# Mutating a minibinder against an Aureispira YbjN domain-containing protein

The starting design is a 67-residue helical minibinder that rests its second and third helices on a mostly helical face of a YbjN domain-containing protein from Aureispira. All structures and binding outcomes here are computed predictions, with no experiments behind them.

Target sequence, possibly a single domain: MLNLKKYYSTVEQAIIKIGLDPTKFRGEQEGEWTLHRGEYTIWIDVWNDPVEKVAYLQVVAPVIEIPEESQAVLFRDLLQINLQLCGIAFSVHGEKVVLKGTRVAEGLDVEEAHAMIMLISKYVSNFSPILLKRYFNSGEPGIPPK

Starting binder: FNRLSEETRQAIRDLVEDFYDAGLTEADVAERTVEIIMERAGGRAELADVLVFTQQYLDAYVALMNQ

Residues numbered up to 67 below are the binder's, and all higher numbers are the target's. Binder helix 3 lays Leu47, Ala48, Leu51 and Val52 across a patch that includes target Ile81, Phe127 and Ile130. Around it, Glu31 and Glu35 pair with Lys133, and Asp59 pairs with Lys122. This design is the first baseline, meaning the best so far, on which mutations are made.

## Design 1: Glu46Asp

Glu46 sits in a binder loop, near the like-charged target Asp77. Glu46Asp, compared with the baseline, is predicted to reduce affinity. No reliable pose emerges to explain why, although shortening the side chain does leave its negative charge in place. Glu46 stays.

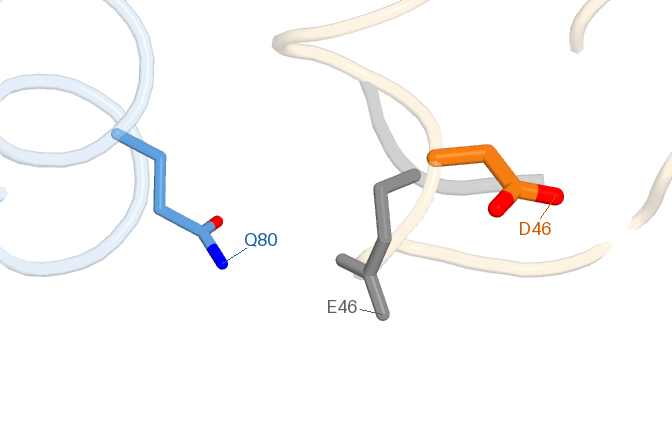
Glu46Asp near target Gln80, with the old side chain in gray, the new one in orange and the target in blue. The close-ups each come from a single predicted structure, whose polar contacts are dashed; the text follows the consensus of the predictions, so the two can differ.

## Design 2: Glu35Gly, Ala48Leu, Asp59Leu

Glu35 and Asp59 form salt bridges with Lys133 and Lys122, while Ala48 nestles against Gln80 and Ile81. Built from the baseline, this variant is the weaker predicted binder and is dropped. Its placement is uncertain, and either the removal of acids or the added bulk at 48 could be responsible.

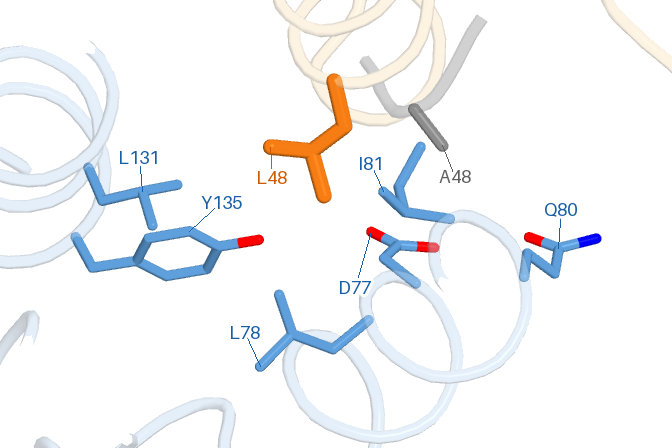
Ala48Leu among target Asp77, Gln80 and Ile81.

## Design 3: Ala27Asn, Leu47Trp, Leu51Tyr

Ala27 grazes Ser125 and Asn126, Leu47 lies against Asp77 and Arg134, and Leu51 meets Phe127 and Ile130. Following these mutations, the binder is expected to bind far more weakly, so the baseline stands. It finds no dependable pose. Two large aromatics a helical turn apart may crowd the interface.

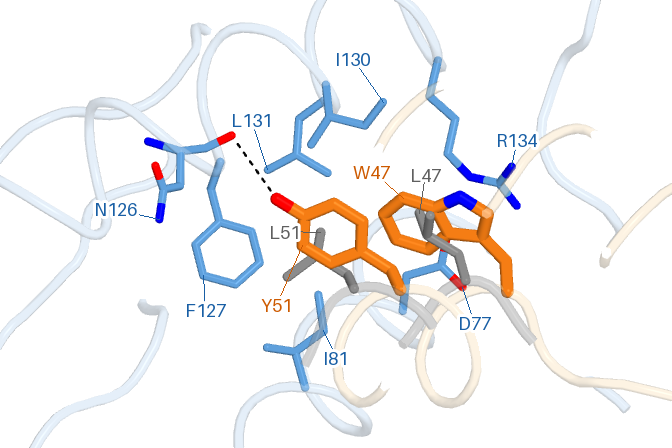
Leu47Trp and Leu51Tyr with target Asp77, Phe127, Ile130 and Arg134.

## Design 4: Glu26Gln, Leu47Trp, Gln56Ser

Glu26 skims Lys122 and Asn126, Leu47 contacts Asp77 and Arg134, and Gln56 hydrogen-bonds to the Gln84 backbone. This set is predicted to reduce affinity sharply and is discarded. The pose is again unresolved. Tryptophan at 47, shared with design 3, is a suspect, though neither design isolates it.

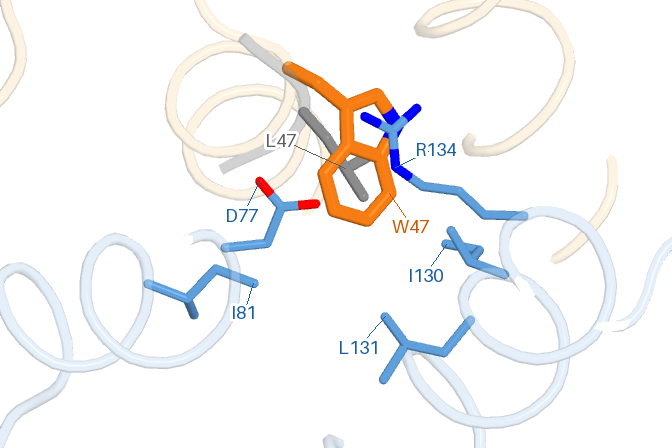
Leu47Trp with target Asp77, Ile130, Leu131 and Arg134.

## Design 5: Ala22Gln, Ala30Leu, Gln56His

Ala22 in helix 1 has no lasting target contact, Ala30 in helix 2 touches Asn126, and Gln56 bonds to the Gln84 backbone. The variant is the stronger binder in the model and becomes the baseline.

Leu30 reaches Phe127 and Ile130 as well as Asn126, His56 hydrogen-bonds to Tyr123, and Gln22 stays off the interface. Leu51 gives up Ile130, Gln55 no longer packs against Asn126, and Asp59 loses its bond to Tyr123. Leucine covering more hydrophobic surface plausibly outweighs these losses, but the credit cannot be assigned to one mutation.

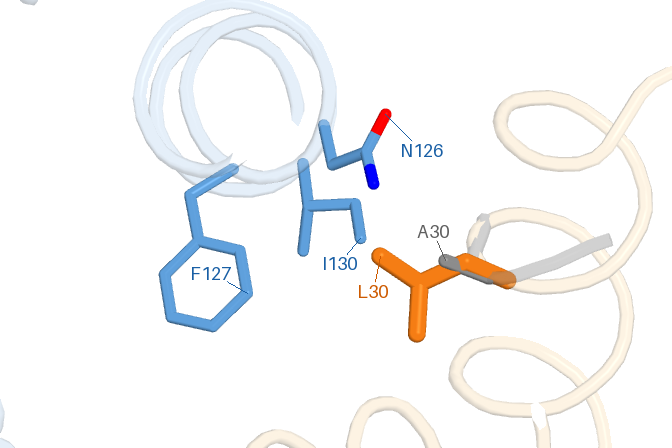
Ala30Leu with target Asn126, Phe127 and Ile130.

## Design 6: Ala48Leu, Leu51Phe, Asp59Glu

Along helix 3, Ala48 meets Gln80 and Ile81, Leu51 meets Phe127, and Asp59 pairs with Lys122. With all three enlarged, the binder is computed to bind far more weakly, and none is kept. No clear pose results, perhaps because the helix can no longer lie close to the target.

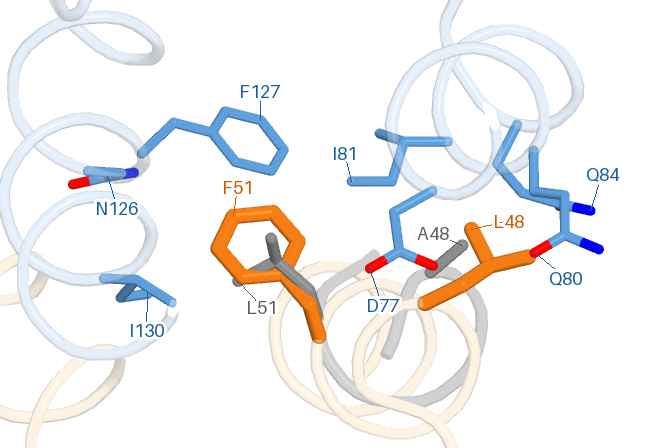
Ala48Leu and Leu51Phe with target Gln80, Ile81 and Phe127.

## Design 7: Phe1Asp, Leu30Gln, Ala48Leu

N-terminal Phe1 rests on Leu83, Leu30 covers Asn126, Phe127 and Ile130, and Ala48 faces Gln80 and Ile81. Against the baseline, these mutations are predicted to reduce affinity greatly and are dropped. The complex cannot be modelled with confidence. Two hydrophobic contact residues turn polar here, so Leu48 is only one possible cause.

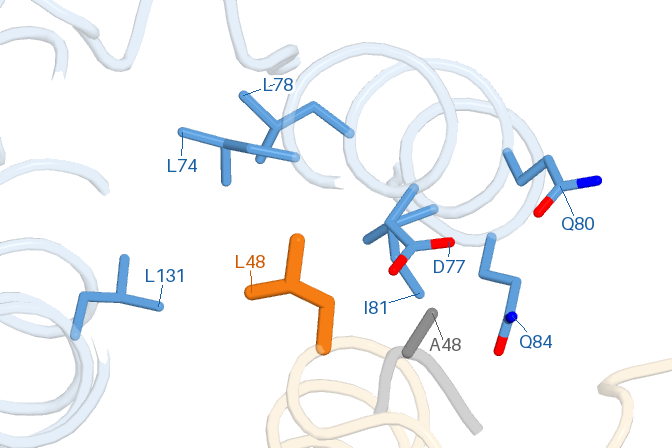
Ala48Leu with target Asp77, Gln80, Ile81 and Gln84.

## Design 8: Leu47Phe

Leu47, at the start of helix 3, touches Asp77 and Arg134. The Leu47Phe variant is by far the stronger predicted binder and becomes the baseline.

Phe47 keeps those partners and adds Ile130 and Leu131. Elsewhere, Leu51 gains Ile81 and Asp59 recovers its hydrogen bond to Tyr123. This lone mutation earns the credit: its flat ring probably fills a hydrophobic recess that leucine leaves partly empty and that tryptophan may overfill.

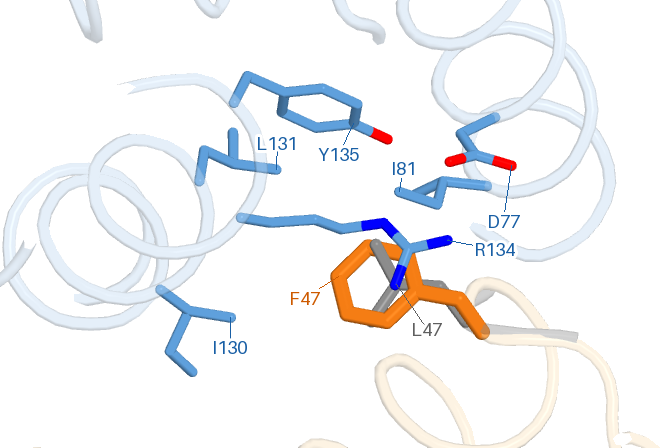
Leu47Phe with target Asp77, Ile130, Leu131 and Arg134.

## Design 9: Asp14Glu

Asp14 lies in helix 1 and makes no persistent contact with the target. Following Asp14Glu, the binder is expected to bind about as strongly as before. Glu14 also stays clear of the target and carries the same charge, which likely explains the indifference. The baseline keeps Asp14.

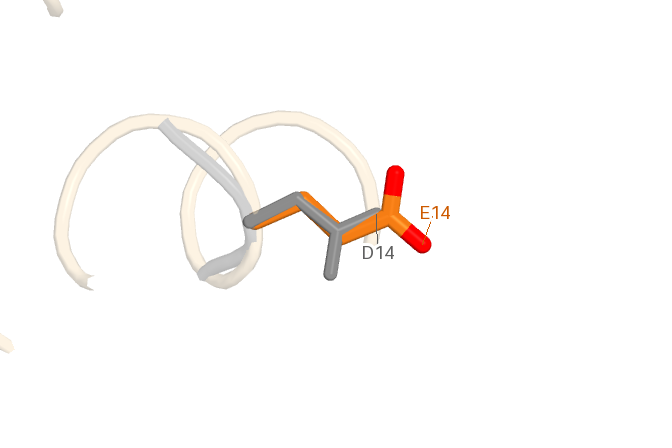
Asp14Glu, with no target residue near enough to be drawn.

## Design 10: Ala27Pro, Phe47Leu, His56Gln

Ala27 now rests on Asn126, Phe47 contacts Asp77, Ile130, Leu131 and Arg134, and His56 only brushes Gln84, Leu85 and Tyr123. The combination is predicted to reduce affinity steeply and is set aside.

Leu47 lets go of Ile130 and Leu131, and the Leu51–Ile81 and Asp59–Tyr123 contacts vanish, although Glu46 gains a salt bridge to Arg76. Pro27 and Gln56 make only glancing contact. This looks like design 8 in reverse, though proline may also disturb helix 2.

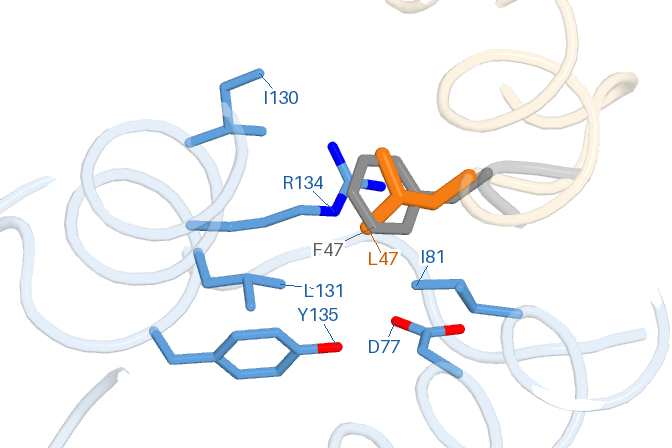
Phe47Leu with target Asp77, Ile130, Leu131 and Arg134.

## Design 11: Arg9Lys, Glu35Asp, Ala45Val

Arg9 in helix 1 and Ala45 in a loop have no stable target partner, while Glu35 pairs with Lys133. Built from the baseline, this variant is the stronger modelled binder, and all three mutations carry forward.

Asp35 holds the salt bridge with a shorter side chain, Lys9 and Val45 remain off the interface, and binder Asn2 gains a hydrogen bond to Gln84. The contacts at the mutated positions do not explain the gain.

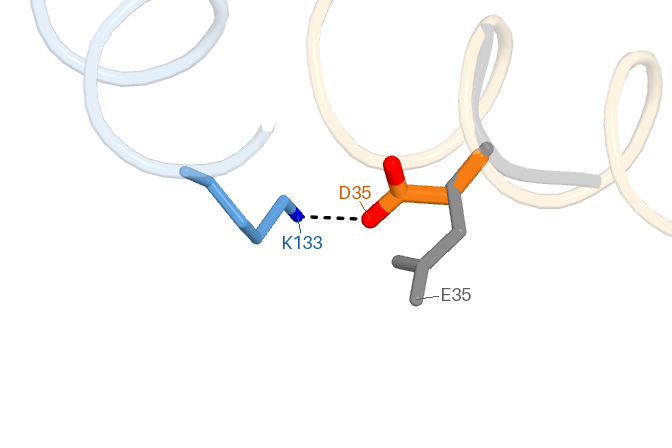
Glu35Asp with target Lys133.

## Design 12: Ala27Gln, Glu46Ile, His56Leu

In this baseline Ala27 touches Asn126, Glu46 pairs with Arg76, and His56 grazes Gln84, Leu85 and Tyr123. Following these mutations, the binder is predicted to bind much more weakly, so they are discarded.

Gln27 contacts Pro129 instead, Ile46 and Leu56 hardly reach the target, and Val52 loses Leu85. Isoleucine cannot replace the charge pairing with Arg76, which may account for part of the loss.

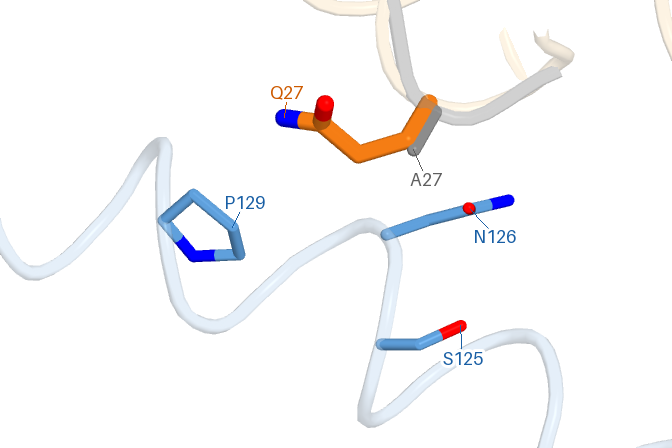
Ala27Gln with target Ser125, Asn126 and Pro129.

## Design 13: Ala48Ile

The methyl group of Ala48 sits against Gln80 and Ile81. Ala48Ile, compared with the baseline, is predicted to reduce affinity severely, so alanine stays.

Ile48 adds contact with Asp77, but Phe47 loses Asp77 and Leu131, and Asn2 loses Gln84. A new hydrogen bond from the Ala27 backbone to Asn126 does not compensate. The branched side chain seems to wedge its neighbour out of place, and a tight space at 48 would also fit all three Ala48Leu designs.

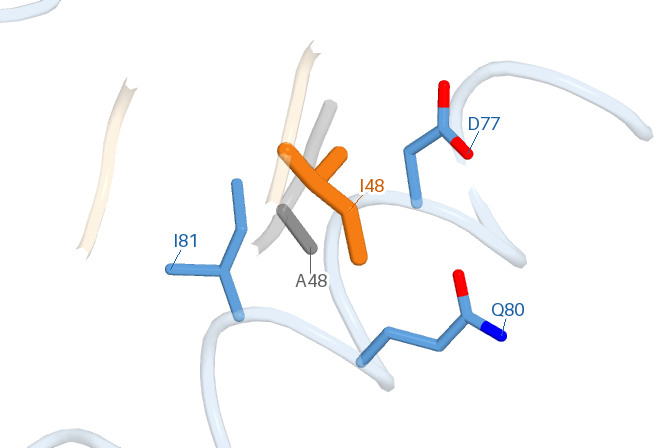
Ala48Ile with target Asp77, Gln80 and Ile81.

## Design 14: Glu26Tyr, Glu31Arg, Gly42Glu

On helix 2, Glu26 now pairs with Lys122, Glu31 lies against Ile130 and pairs with Lys133, and Gly42 has no regular partner. The variant is much the weaker predicted binder and is dropped. It has no trustworthy pose, but removing acids that face lysines, and placing a positive charge near Lys133, probably costs electrostatic attraction.

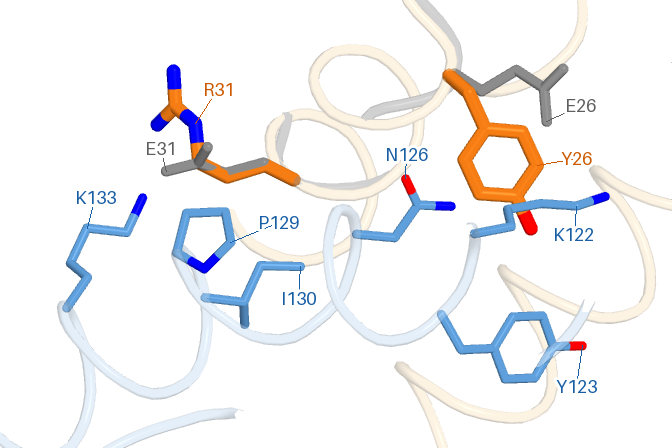
Glu31Arg and Glu26Tyr laid onto the earlier design's pose, with target Lys122, Asn126, Ile130 and Lys133.

## Design 15: Asn2Arg, Ala27Val, Leu30Ile

Asn2 hydrogen-bonds to Gln84, Ala27 touches Asn126, and Leu30 spans Asn126, Phe127 and Ile130. After these mutations the binder is computed to bind far more weakly, and the baseline holds.

Arg2 leaves the interface, Val27 adds Pro129, and Ile30 misses Phe127. Glu26 trades its salt bridge for a hydrogen bond to Asn126 and His56 bonds to Tyr123, while Leu51 loses Ile81 and Val52 loses Leu85. Side chains that branch near the backbone may shift how the helices sit, though the effects cannot be separated.

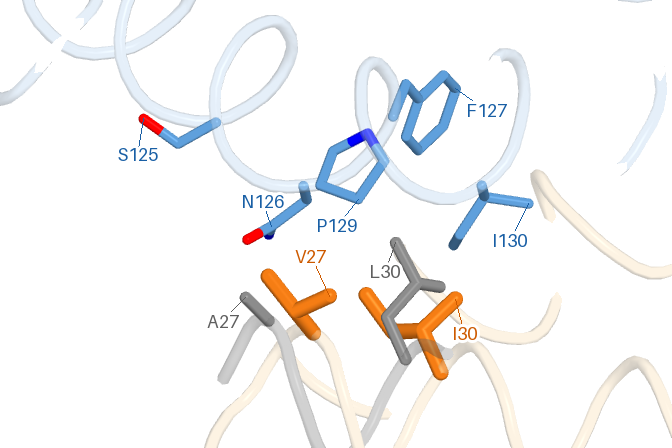
Leu30Ile and Ala27Val with target Asn126, Phe127, Pro129 and Ile130.

## Design 16: Glu26Lys, Gly43Asp, Val52Ala

Glu26 pairs with Lys122, Gly43 in helix 2 lies off the interface, and Val52 contacts Ile81, Gln84 and Leu85. These mutations are predicted to reduce affinity greatly and are not kept.

Neither Lys26 nor Asp43 engages the target, and Ala52 retains only Gln84. The Leu51–Ile81 and Asp59–Tyr123 contacts also go. Charge reversal and thinner hydrophobic packing are both plausible causes.

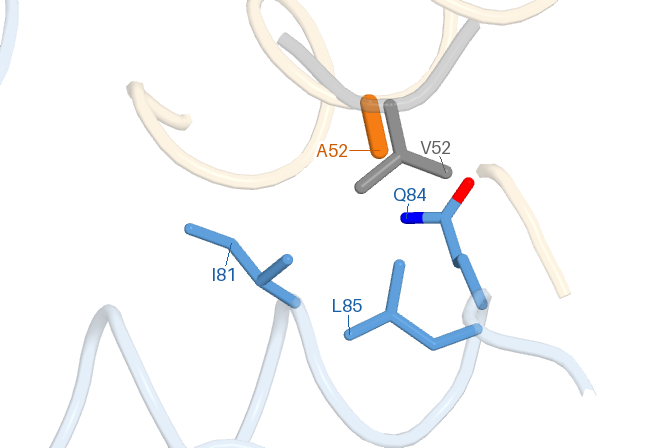
Val52Ala with target Ile81, Gln84 and Leu85.

## The resulting binder

The best overall is design 11, which carries Arg9Lys, Ala22Gln, Ala30Leu, Glu35Asp, Ala45Val, Leu47Phe and Gln56His. Its interface is modelled with confidence, and it is predicted to bind far more strongly than the starting design.

Final binder: FNRLSEETKQAIRDLVEDFYDQGLTEADVLERTVDIIMERAGGRVEFADVLVFTQHYLDAYVALMNQ

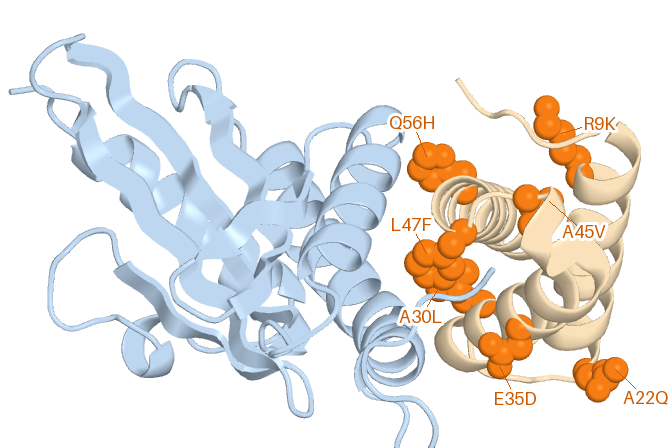
The final complex, with the target in pale blue, the binder in pale orange and side chains that differ from the start as orange spheres.

## What this target wants from a binder

The predictions favor a closely fitted hydrophobic center. Phenylalanine at binder position 47, reaching target Ile130 and Leu131, has the clearest support, together with a small alanine at 48 against Gln80 and Ile81. Leu30, Leu51 and Val52 complete the cover over Ile81, Leu85, Phe127 and Ile130, though these positions are tested only in combinations.

Around that center, the models favor acids facing the target's basic residues: Glu26 and Asp59 at Lys122, Glu31 and Asp35 at Lys133, and Glu46 at Arg76. Hydrogen bonds from Asn2 and Asp49 to Gln84, from Gln55 to Asn126, and from Asp59 to Tyr123 engage its polar side chains.

The predictions argue most directly against bulk at 48 and against shortening Glu46 to aspartate. With less certainty, they also disfavor tryptophan at 47, aromatics at 51, larger residues at 27, glutamine or isoleucine at 30, alanine at 52, and neutralizing or reversing the surrounding acids.